User: The target is 4a-hydroxytetrahydrobiopterin dehydratase from Limnobacter, an enzyme that helps recycle the tetrahydrobiopterin cofactor. The chain used here may be only one domain of it.
Target sequence: MKTPRPPSDWEGEKCRHITAKDQWSLSEIQAQLALFDGWSVQTSAQEGKALSLWRSWQPGQFGAVKAMVDCTCQLADQEDHHPEVTFSYGAIEVHWSTHSAGGISDNDWICAAKLDRLFKGLNSVET
The binder is a nanobody, numbered sequentially along the chain rather than by an antibody scheme.
Starting nanobody: QVQLAETGGGLVQPGGARTLSCAASESIGFIQKVGWYRQAPGKPRELVAEIIGPDYTRYGDSLKGRFTISRDNAANTVNLQMNNLAPEDTALYYCNAFLITRDGTYDYWGQGTQVTVSS

Predicted complex (target, then binder):
Amino acid sequence: MKTPRPPSDWEGEKCRHITAKDQWSLSEIQAQLALFDGWSVQTSAQEGKALSLWRSWQPGQFGAVKAMVDCTCQLADQEDHHPEVTFSYGAIEVHWSTHSAGGISDNDWICAAKLDRLFKGLNSVET
Amino acid sequence: QVQLAETGGGLVQPGGARTLSCAASESIGFIQKVGWYRQAPGKPRELVAEIIGPDYTRYGDSLKGRFTISRDNAANTVNLQMNNLAPEDTALYYCNAFLITRDGTYDYWGQGTQVTVSS
Repeated sequence: MKTPRPPSDWEGEKCRHITAKDQWSLSEIQAQLALFDGWSVQTSAQEGKALSLWRSWQPGQFGAVKAMVDCTCQLADQEDHHPEVTFSYGAIEVHWSTHSAGGISDNDWICAAKLDRLFKGLNSVET
Repeated sequence: QVQLAETGGGLVQPGGARTLSCAASESIGFIQKVGWYRQAPGKPRELVAEIIGPDYTRYGDSLKGRFTISRDNAANTVNLQMNNLAPEDTALYYCNAFLITRDGTYDYWGQGTQVTVSS
């Protein structure tokens, strides 16, 4: 059973090779999410299976959104772990999942914590 | 390992200007987030300015227009131009770089440079 860890602990880790045995259970995910403000788990409607960890940011201007997409892509390449990204003029939404785990792994928490650090202070419209 | 060194601090008259420079010990080409923070005595450290990704800039409250951050990749520096300085700008100013590389994730801080605005 996995013990919840703060985002600051995850930031210091590096994504690694993942197999199906490394999959997080939904109960483990819910406990860990308590420490990840703004993040949610997407589940399949039929099976209740965890599909992704996701968060959105609303910086309110496309210059910020472009910078955030660029930083997300660079994080993904440096960690060799790639998200799904949806964005518009004033918002970006990022989904992390681990195909080789069939759901959520440590790699998803690592990347979520690093994005939170990168995007600190960007969740509101600047006037 | 990257080391950051701030220069350009010192004593300045109210209404004056000053440029702070942060030099990196190794190439800092494109980095994800780089910026300047400051801390006055008895106050928490606060954001002054940052560059996110290639060229998106952000400023602390009420600093936009007076302060300008820029990055010079050829000189390997991050610069903070400060105009119309006032006593409330007196603080220790720190350079920060947050880098994600194939070898790890790094959060570098300089030792700080003091800016003192006299009355």
What does the site look like?

Model: It is mostly helical. One stretch runs from target Gly63 to Glu79, another from Lys114 to Leu122, with loops around Glu13 to Cys15 and Asn123 to Thr127 at the edges. Greasy residues (Ala64, Ala67, Leu75, Leu118, Leu122) sit among charged ones (Lys14, Asp70, Glu79, Lys114, Arg117), so the surface offers both nonpolar and charged contacts. The nanobody's three CDR loops cover this surface. Structures and effects alike are inferred from a structure prediction model's view of the interface, and nothing is measured.

User: The starting design is the first incumbent. What happens with Gln32→Ile in CDR1 plus Ile100→His and Thr105→Ile in CDR3?

Model: The combination is predicted to diminish binding greatly, so the incumbent stays. In the incumbent, Gln32 hydrogen-bonds to target Gln74 and rests on Leu118, Ile100 lies against Leu75, Gln78 and Leu118, and Thr105 hydrogen-bonds to Lys114. The model finds no reliable placement for the variant, so there are no new contacts to read. Swapping greasy Ile100 for polar histidine may hurt, but the edits come together and none can be singled out.

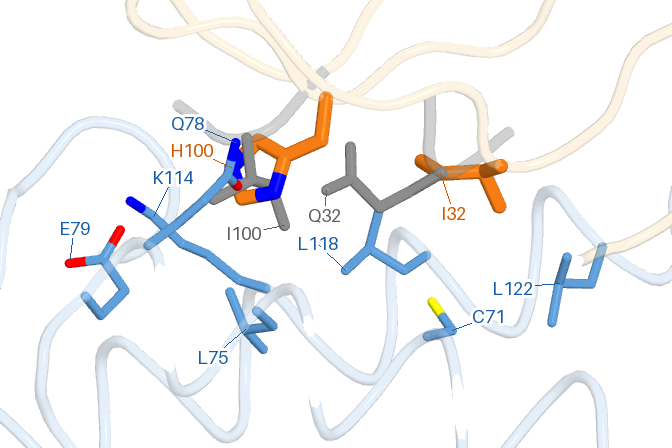
Close-up of Gln32→Ile and Ile100→His, with the old side chains in gray, the new ones in orange and target residues, including Gln78 and Leu118, in blue. Here and below, any dashes link polar atoms that lie close in one sampled model; a bond that most other predictions lack is treated as absent in the text.

User: Next, Tyr56→Asn in CDR2, on its own?

Model: It is computed to be strongly unfavorable, and the incumbent is unchanged. Tyr56 hydrogen-bonds to target Gln61 and spreads over Gly63, Ala64 and Ala67. With asparagine, the model no longer settles on a trustworthy pose. The likely reason is that a small polar side chain cannot replace the broad aromatic surface that covers these small residues.

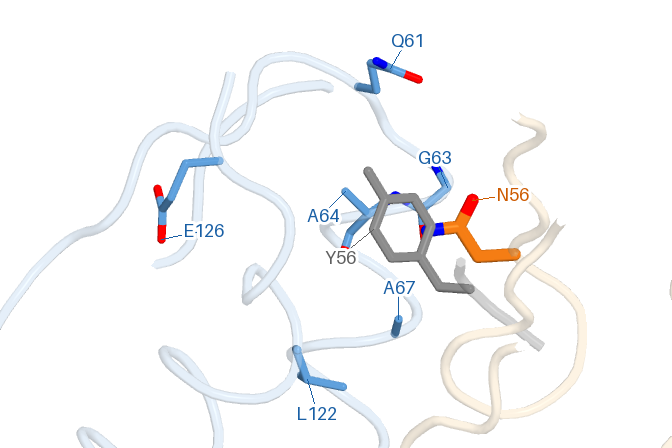
Close-up of Tyr56→Asn near target Gln61, Gly63, Ala64 and Ala67.

User: And a step joining Gly29→Ser in CDR1, Tyr56→Phe in CDR2 and Thr105→Val in CDR3?

Model: Computed binding goes up by a wide margin, and this becomes the incumbent. Ser29 now grazes target Gln74, where Gly29 has no steady contact. Phe56 gives up the hydrogen bond to Gln61 but still covers Gln61, Gly63 and Ala64. Val105 trades Thr105's contacts with Lys114 for one with Arg117. The whole pose also shifts: Gln32 reaches Cys71, Ile52 reaches Ala67, and the Lys33 side chain moves its hydrogen bonding from the backbone of Arg117 and Leu118 to that of Gly121. With so much moving at once, the gain belongs to the set, not to any one edit.

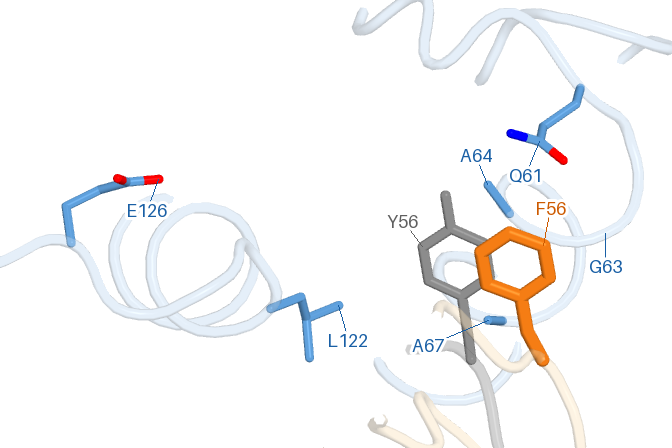
Close-up of Tyr56→Phe beside target Gln61, Gly63 and Ala64.

User: Now Phe56→Tyr, putting the original residue back at that one position?

Model: It ranks level with the incumbent in the predictions, so Phe56 stays. Tyr56 recovers the hydrogen bond to target Gln61 and the contact with Ala67, while Thr101 in CDR3 loses its contact with Gln78. Either aromatic ring seems to serve here, and the extra hydroxyl brings no computed advantage. That also suggests the previous gain does not rest on Phe56 alone.

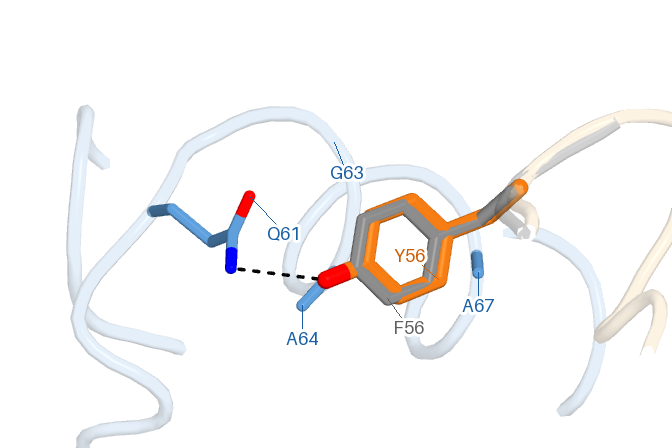
Close-up of Phe56→Tyr with target Gln61, Gly63, Ala64 and Ala67.

User: What about Phe56→Leu, which is still greasy but has no ring?

Model: This edit is computed to be unfavorable, and the incumbent holds. Leu56 still touches target Gly63 and Ala64 but lets go of Gln61. Nearby, Gln32 loses Leu118, Ile52 loses Ala67, and Arg58 loses a hydrogen bond to the backbone of Leu122. New contacts from Lys33 and Tyr37 to Ser124 and Glu126 do not make up for this. Leucine probably lacks the flat, wide face that an aromatic ring offers.

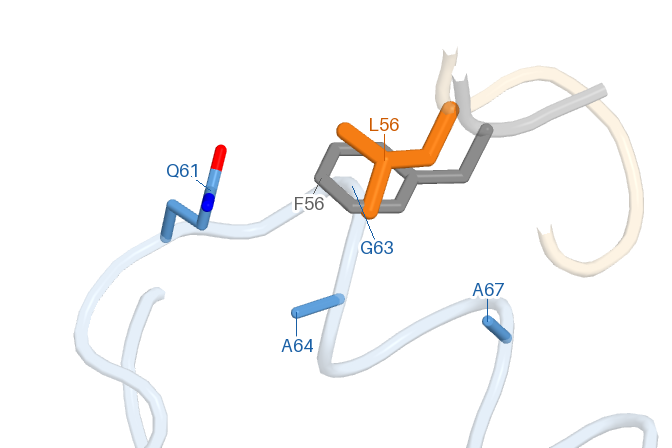
Close-up of Phe56→Leu with target Gln61, Gly63, Ala64 and Ala67.

User: Moving to CDR3, how does Asp103→Tyr fare?

Model: It ranks far lower in the predictions and is not carried forward. In the incumbent, Asp103 forms a salt bridge with target Lys14. Tyr103 only brushes Gly12 and Lys14. The simplest inference is charge: tyrosine has no negative charge to pair with the lysine.

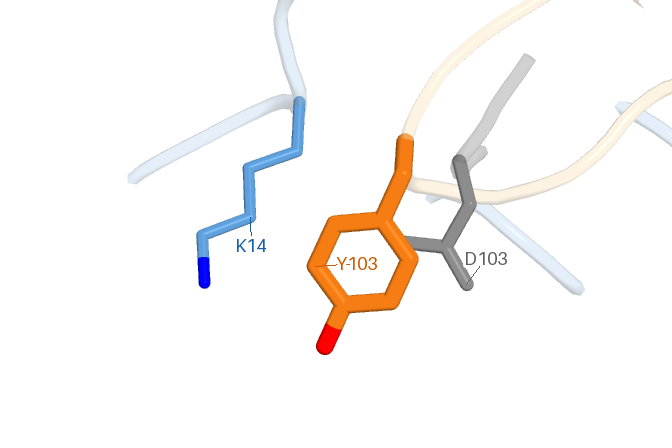
Close-up of Asp103→Tyr beside target Lys14.

User: And Ile52→Asp in CDR2?

Model: Computed binding goes down sharply, so Ile52 remains. It nestles against target Ala67 and Leu122, both nonpolar. For the aspartate version the model gives no dependable pose. A negative charge is probably a poor substitute for a greasy side chain in such surroundings.

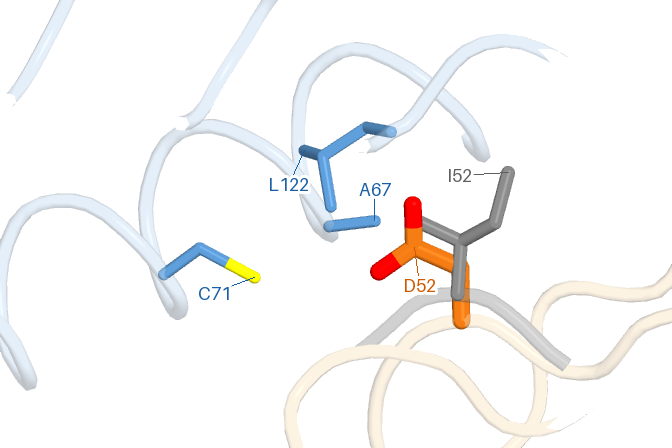
Close-up of Ile52→Asp, the variant laid onto the earlier design's pose, with target Ala67, Cys71 and Leu122.

User: Arg102→Lys in CDR3 keeps the positive charge. Does the design tolerate it?

Model: No, the edit is predicted to diminish binding by a large amount, and the incumbent keeps Arg102. That arginine lies along target Lys14 and Glu79, and its side chain hydrogen-bonds to the backbone of Cys15. Its own backbone bonds to Gln78 and Lys114. Lys102 retains only the backbone bond to Gln78, and nearby Ile100 loses Lys114 and Arg117 while picking up Leu75. Positive charge alone seems insufficient: lysine lacks arginine's larger, flatter charged group.

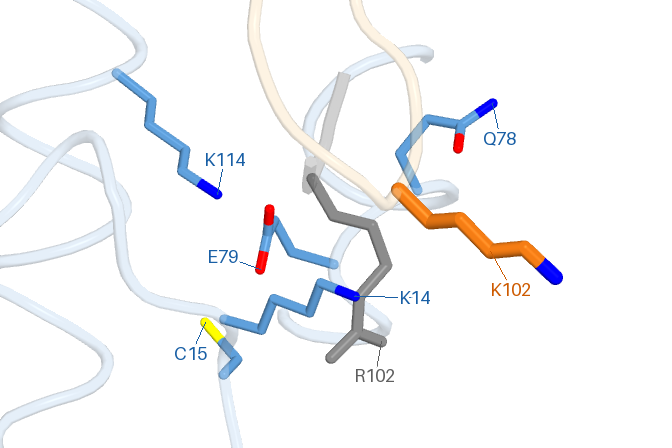
Close-up of Arg102→Lys among target Lys14, Cys15, Gln78, Glu79 and Lys114.

User: Next comes Ile100→Val, also in CDR3?

Model: This one is computed to be favorable, a clear gain, and Val100 enters the incumbent. Valine keeps the contacts with target Lys114, Arg117 and Leu118. The residue's backbone hydrogen bond to Gln78 disappears, while Arg102 gains contact with Gln78. Perhaps the slightly smaller greasy side chain simply fits better, though the contacts alone do not prove it.

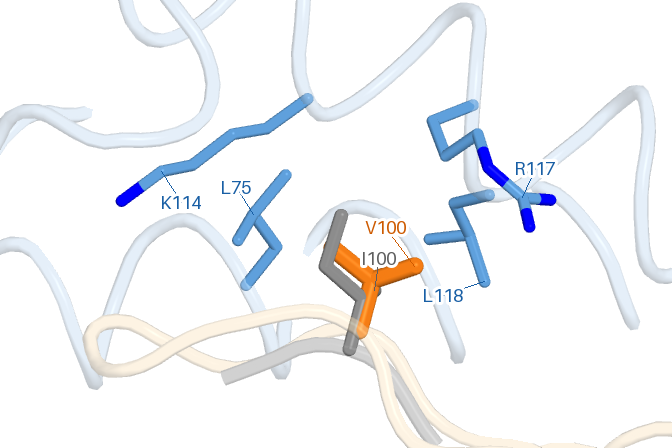
Close-up of Ile100→Val with target Leu75, Lys114, Arg117 and Leu118.

User: Then a step with Gln32→Asn, Phe56→Tyr and Val105→Thr together?

Model: Predicted binding is essentially unchanged, so the incumbent stays as it is. Asn32 keeps target Leu118 but loses Cys71. Tyr56 again adds the hydrogen bond to Gln61 and contact with Ala67. Thr105 hydrogen-bonds to Glu11 and Arg117, where Val105 only rests on Arg117. Against those gains, Ile52 loses Ala67 and Lys33 loses Leu122. The gains and losses may offset one another, but this step cannot show how much each edit contributes.

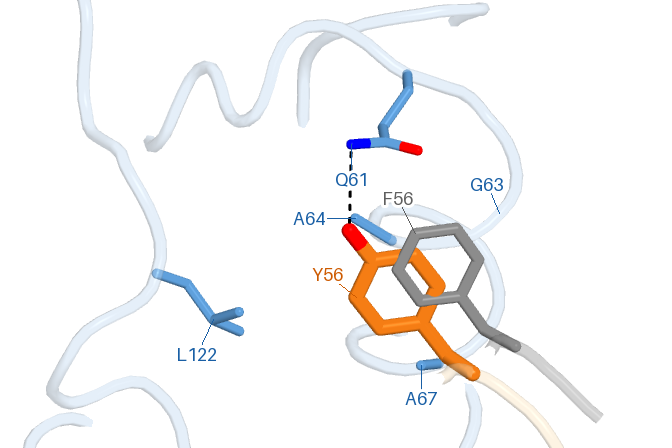
Close-up of Phe56→Tyr with target Gln61, Gly63, Ala64, Ala67 and Leu122.

User: How about Gln32→Arg, Phe56→Ile and Arg102→Tyr in one step?

Model: The trio ranks far below the incumbent in the predictions and is dropped. Gln32 touches target Cys71 and Leu118, and Phe56 covers Gln61, Gly63 and Ala64. Arg102 now also forms a salt bridge with Glu79, on top of its bonds to Cys15, Gln78 and Lys114. No replacement is placed with confidence. Tyrosine at 102 would lack the charge that pairs with Glu79, which may contribute, but the blame cannot be divided among the edits.

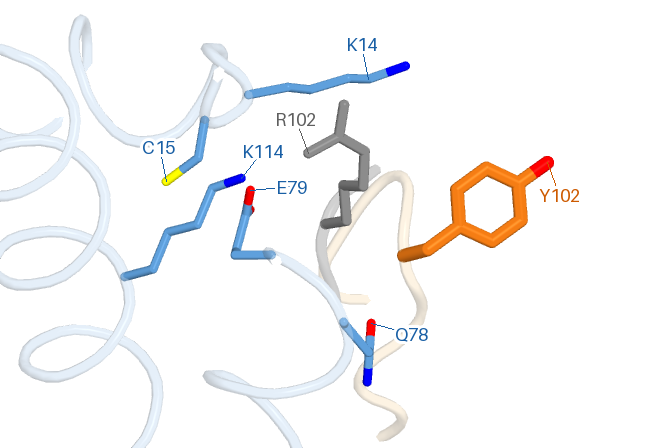
Close-up of Arg102→Tyr, the variant laid onto the earlier design's pose, with target Lys14, Cys15, Gln78, Glu79 and Lys114.

User: Gly53→Ala in CDR2 adds a single methyl group. What does it do?

Model: Computed binding goes down, plainly though not drastically, and Gly53 is kept. Glycine lightly meets target Ala67 and Cys71, and alanine makes similarly faint contact with those two plus Asp70 and Gln74. The contacts therefore do not explain the loss. Crowding from the added methyl is possible, but only a guess.

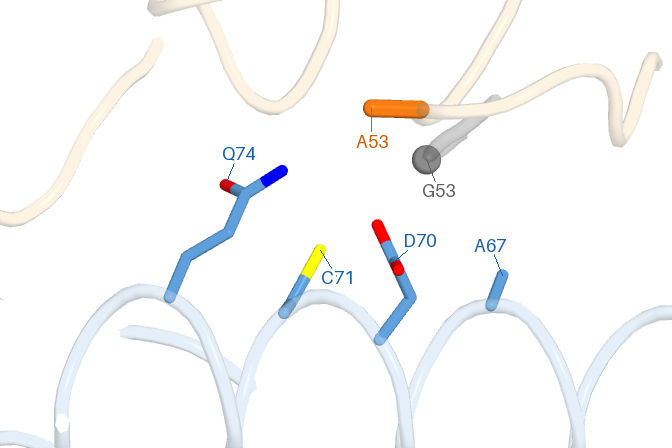
Close-up of Gly53→Ala with target Ala67, Asp70, Cys71 and Gln74.

User: One residue along, what about Pro54→Leu?

Model: It is predicted to diminish binding by a moderate amount, and the incumbent retains Pro54. The proline sits against target Asp70, while Leu54 scarcely meets it. Leu47 gains Ser124 and Phe56 gains Ala67, yet the result is still worse. Leucine's more flexible side chain may settle less well beside Asp70 than the compact proline ring.

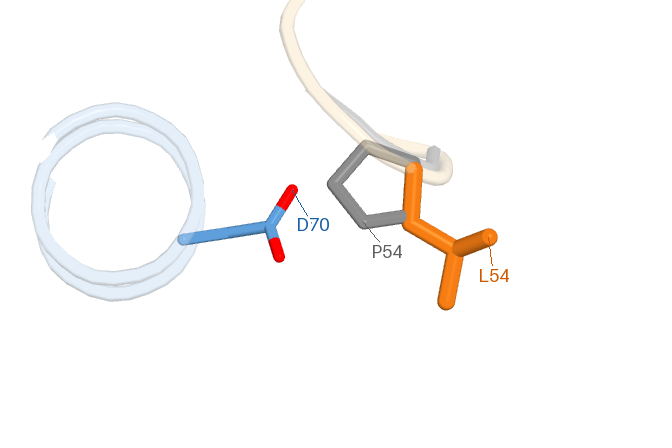
Close-up of Pro54→Leu beside target Asp70.

User: And Thr57→Lys, still in CDR2?

Model: The predictions show no meaningful difference, so the incumbent keeps Thr57. Neither threonine nor lysine has a steady contact with the target. That fits a position outside the working interface, where even an added charge matters little.

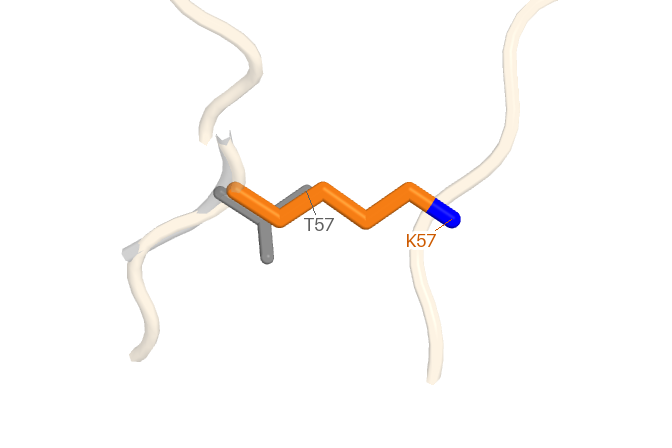
Close-up of Thr57→Lys, with no target residue close enough to be drawn.

User: Now Ser29→Asp and Ile31→Phe in CDR1 with Thr101→Ile in CDR3?

Model: Taken together they are computed to be heavily unfavorable, and none is adopted. Asp29 loses Ser29's faint touch on target Gln74, and residue 31 has no steady contact before or after. Ile101 swaps Thr101's side-chain contact with Gln78 for a backbone hydrogen bond to it. The pose shifts as well: Gln32 leaves Leu118, Ile52 leaves Ala67, and Pro54 moves from Asp70 to Gly63. New hydrogen bonds from Gln32 to Asp70 and Tyr37 to Ser124 do not compensate. Which edit causes the shift is unclear.

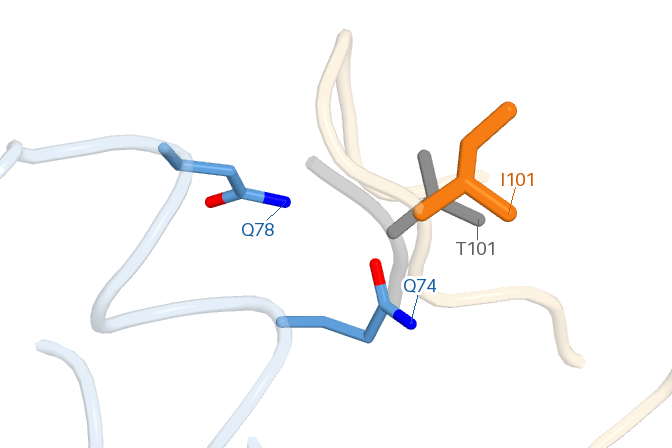
Close-up of Thr101→Ile, the old binder laid onto the new pose, with target Gln74 and Gln78.

User: What does Gln32→Asn do when it is the only edit?

Model: It is predicted to boost binding, a clear gain, and Asn32 joins the incumbent. It still touches target Cys71 and Leu118, as Gln32 does, while Val100 loses its contact with Lys114. The contact changes do not account for the gain. Asparagine has the same amide on a shorter chain, which may suit the spot better. With Phe56→Tyr and Val105→Thr alongside, this edit brought no net change, so those two together may cancel its benefit.

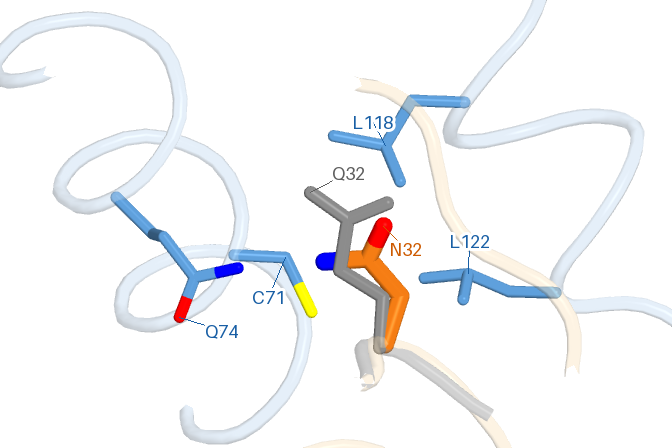
Close-up of Gln32→Asn with target Cys71, Gln74, Leu118 and Leu122.

User: And Val100→Asp, placing a negative charge near Lys114 and Arg117?

Model: It ranks far lower in the predictions, and Val100 stays. The valine rests on target Arg117 and Leu118, and the aspartate variant has no pose the model trusts. Nearby positive charges evidently do not rescue it. Losing a greasy side chain beside Leu118 is the likelier problem.

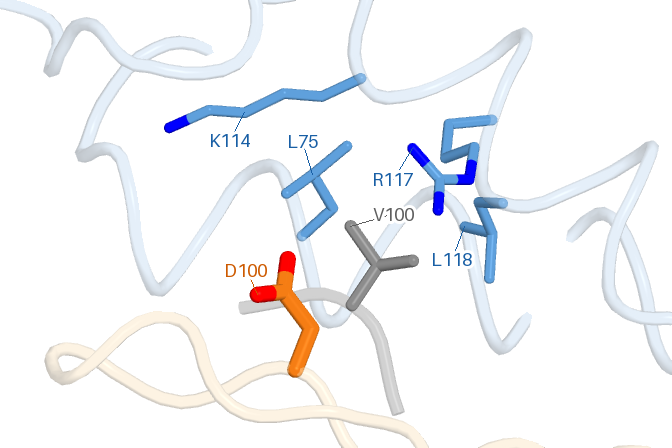
Close-up of Val100→Asp, the variant laid onto the earlier design's pose, with target Leu75, Lys114, Arg117 and Leu118.

User: Which design ends up best overall?

Model: The incumbent carrying Ser29, Asn32, Phe56, Val100 and Val105 does. It ranks far above the start, and its interface is confidently modelled, though whether it really binds is unknown.
Final nanobody: QVQLAETGGGLVQPGGARTLSCAASESISFINKVGWYRQAPGKPRELVAEIIGPDFTRYGDSLKGRFTISRDNAANTVNLQMNNLAPEDTALYYCNAFLVTRDGVYDYWGQGTQVTVSS

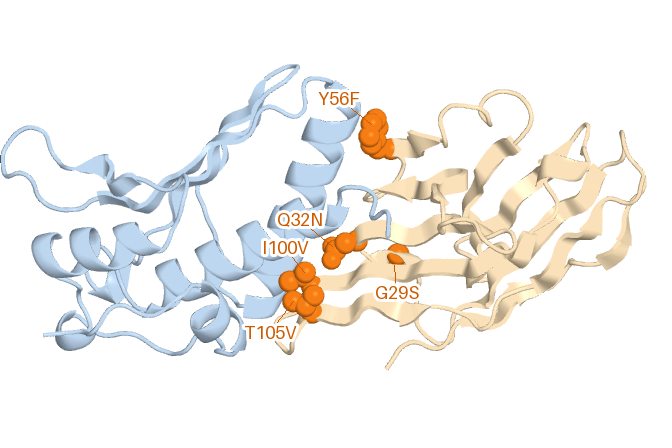
The whole final complex, with the target in pale blue, the nanobody in pale orange and the side chains that differ from the start as orange spheres.

User: So what does this target want from a binder?

Model: The predictions favor an aromatic ring at binder position 56, over target Gln61, Gly63 and Ala64. Phenylalanine and tyrosine rank alike, leucine is worse and asparagine much worse. They also favor greasy side chains at 52, against Ala67 and Leu122, and at 100, against Arg117 and Leu118. Valine beats isoleucine at 100, and aspartate is strongly disfavored at both positions.

Around the charged rim, the predictions favor keeping Arg102, which reaches Lys14, Cys15 and Glu79 and which even lysine cannot replace, and Asp103, which pairs with Lys14. At 32, a short amide is preferred: asparagine outranks glutamine, while isoleucine and arginine appear only in failed combinations. Gly53 and Pro54 are best left alone, and position 57 looks free to vary.

Some doubt remains. Ser29 and Val105 arrive in a successful group, so their separate worth is unknown. Phe30, Lys33, Arg58 and Phe98 also touch the target in the final model, but no step tests them.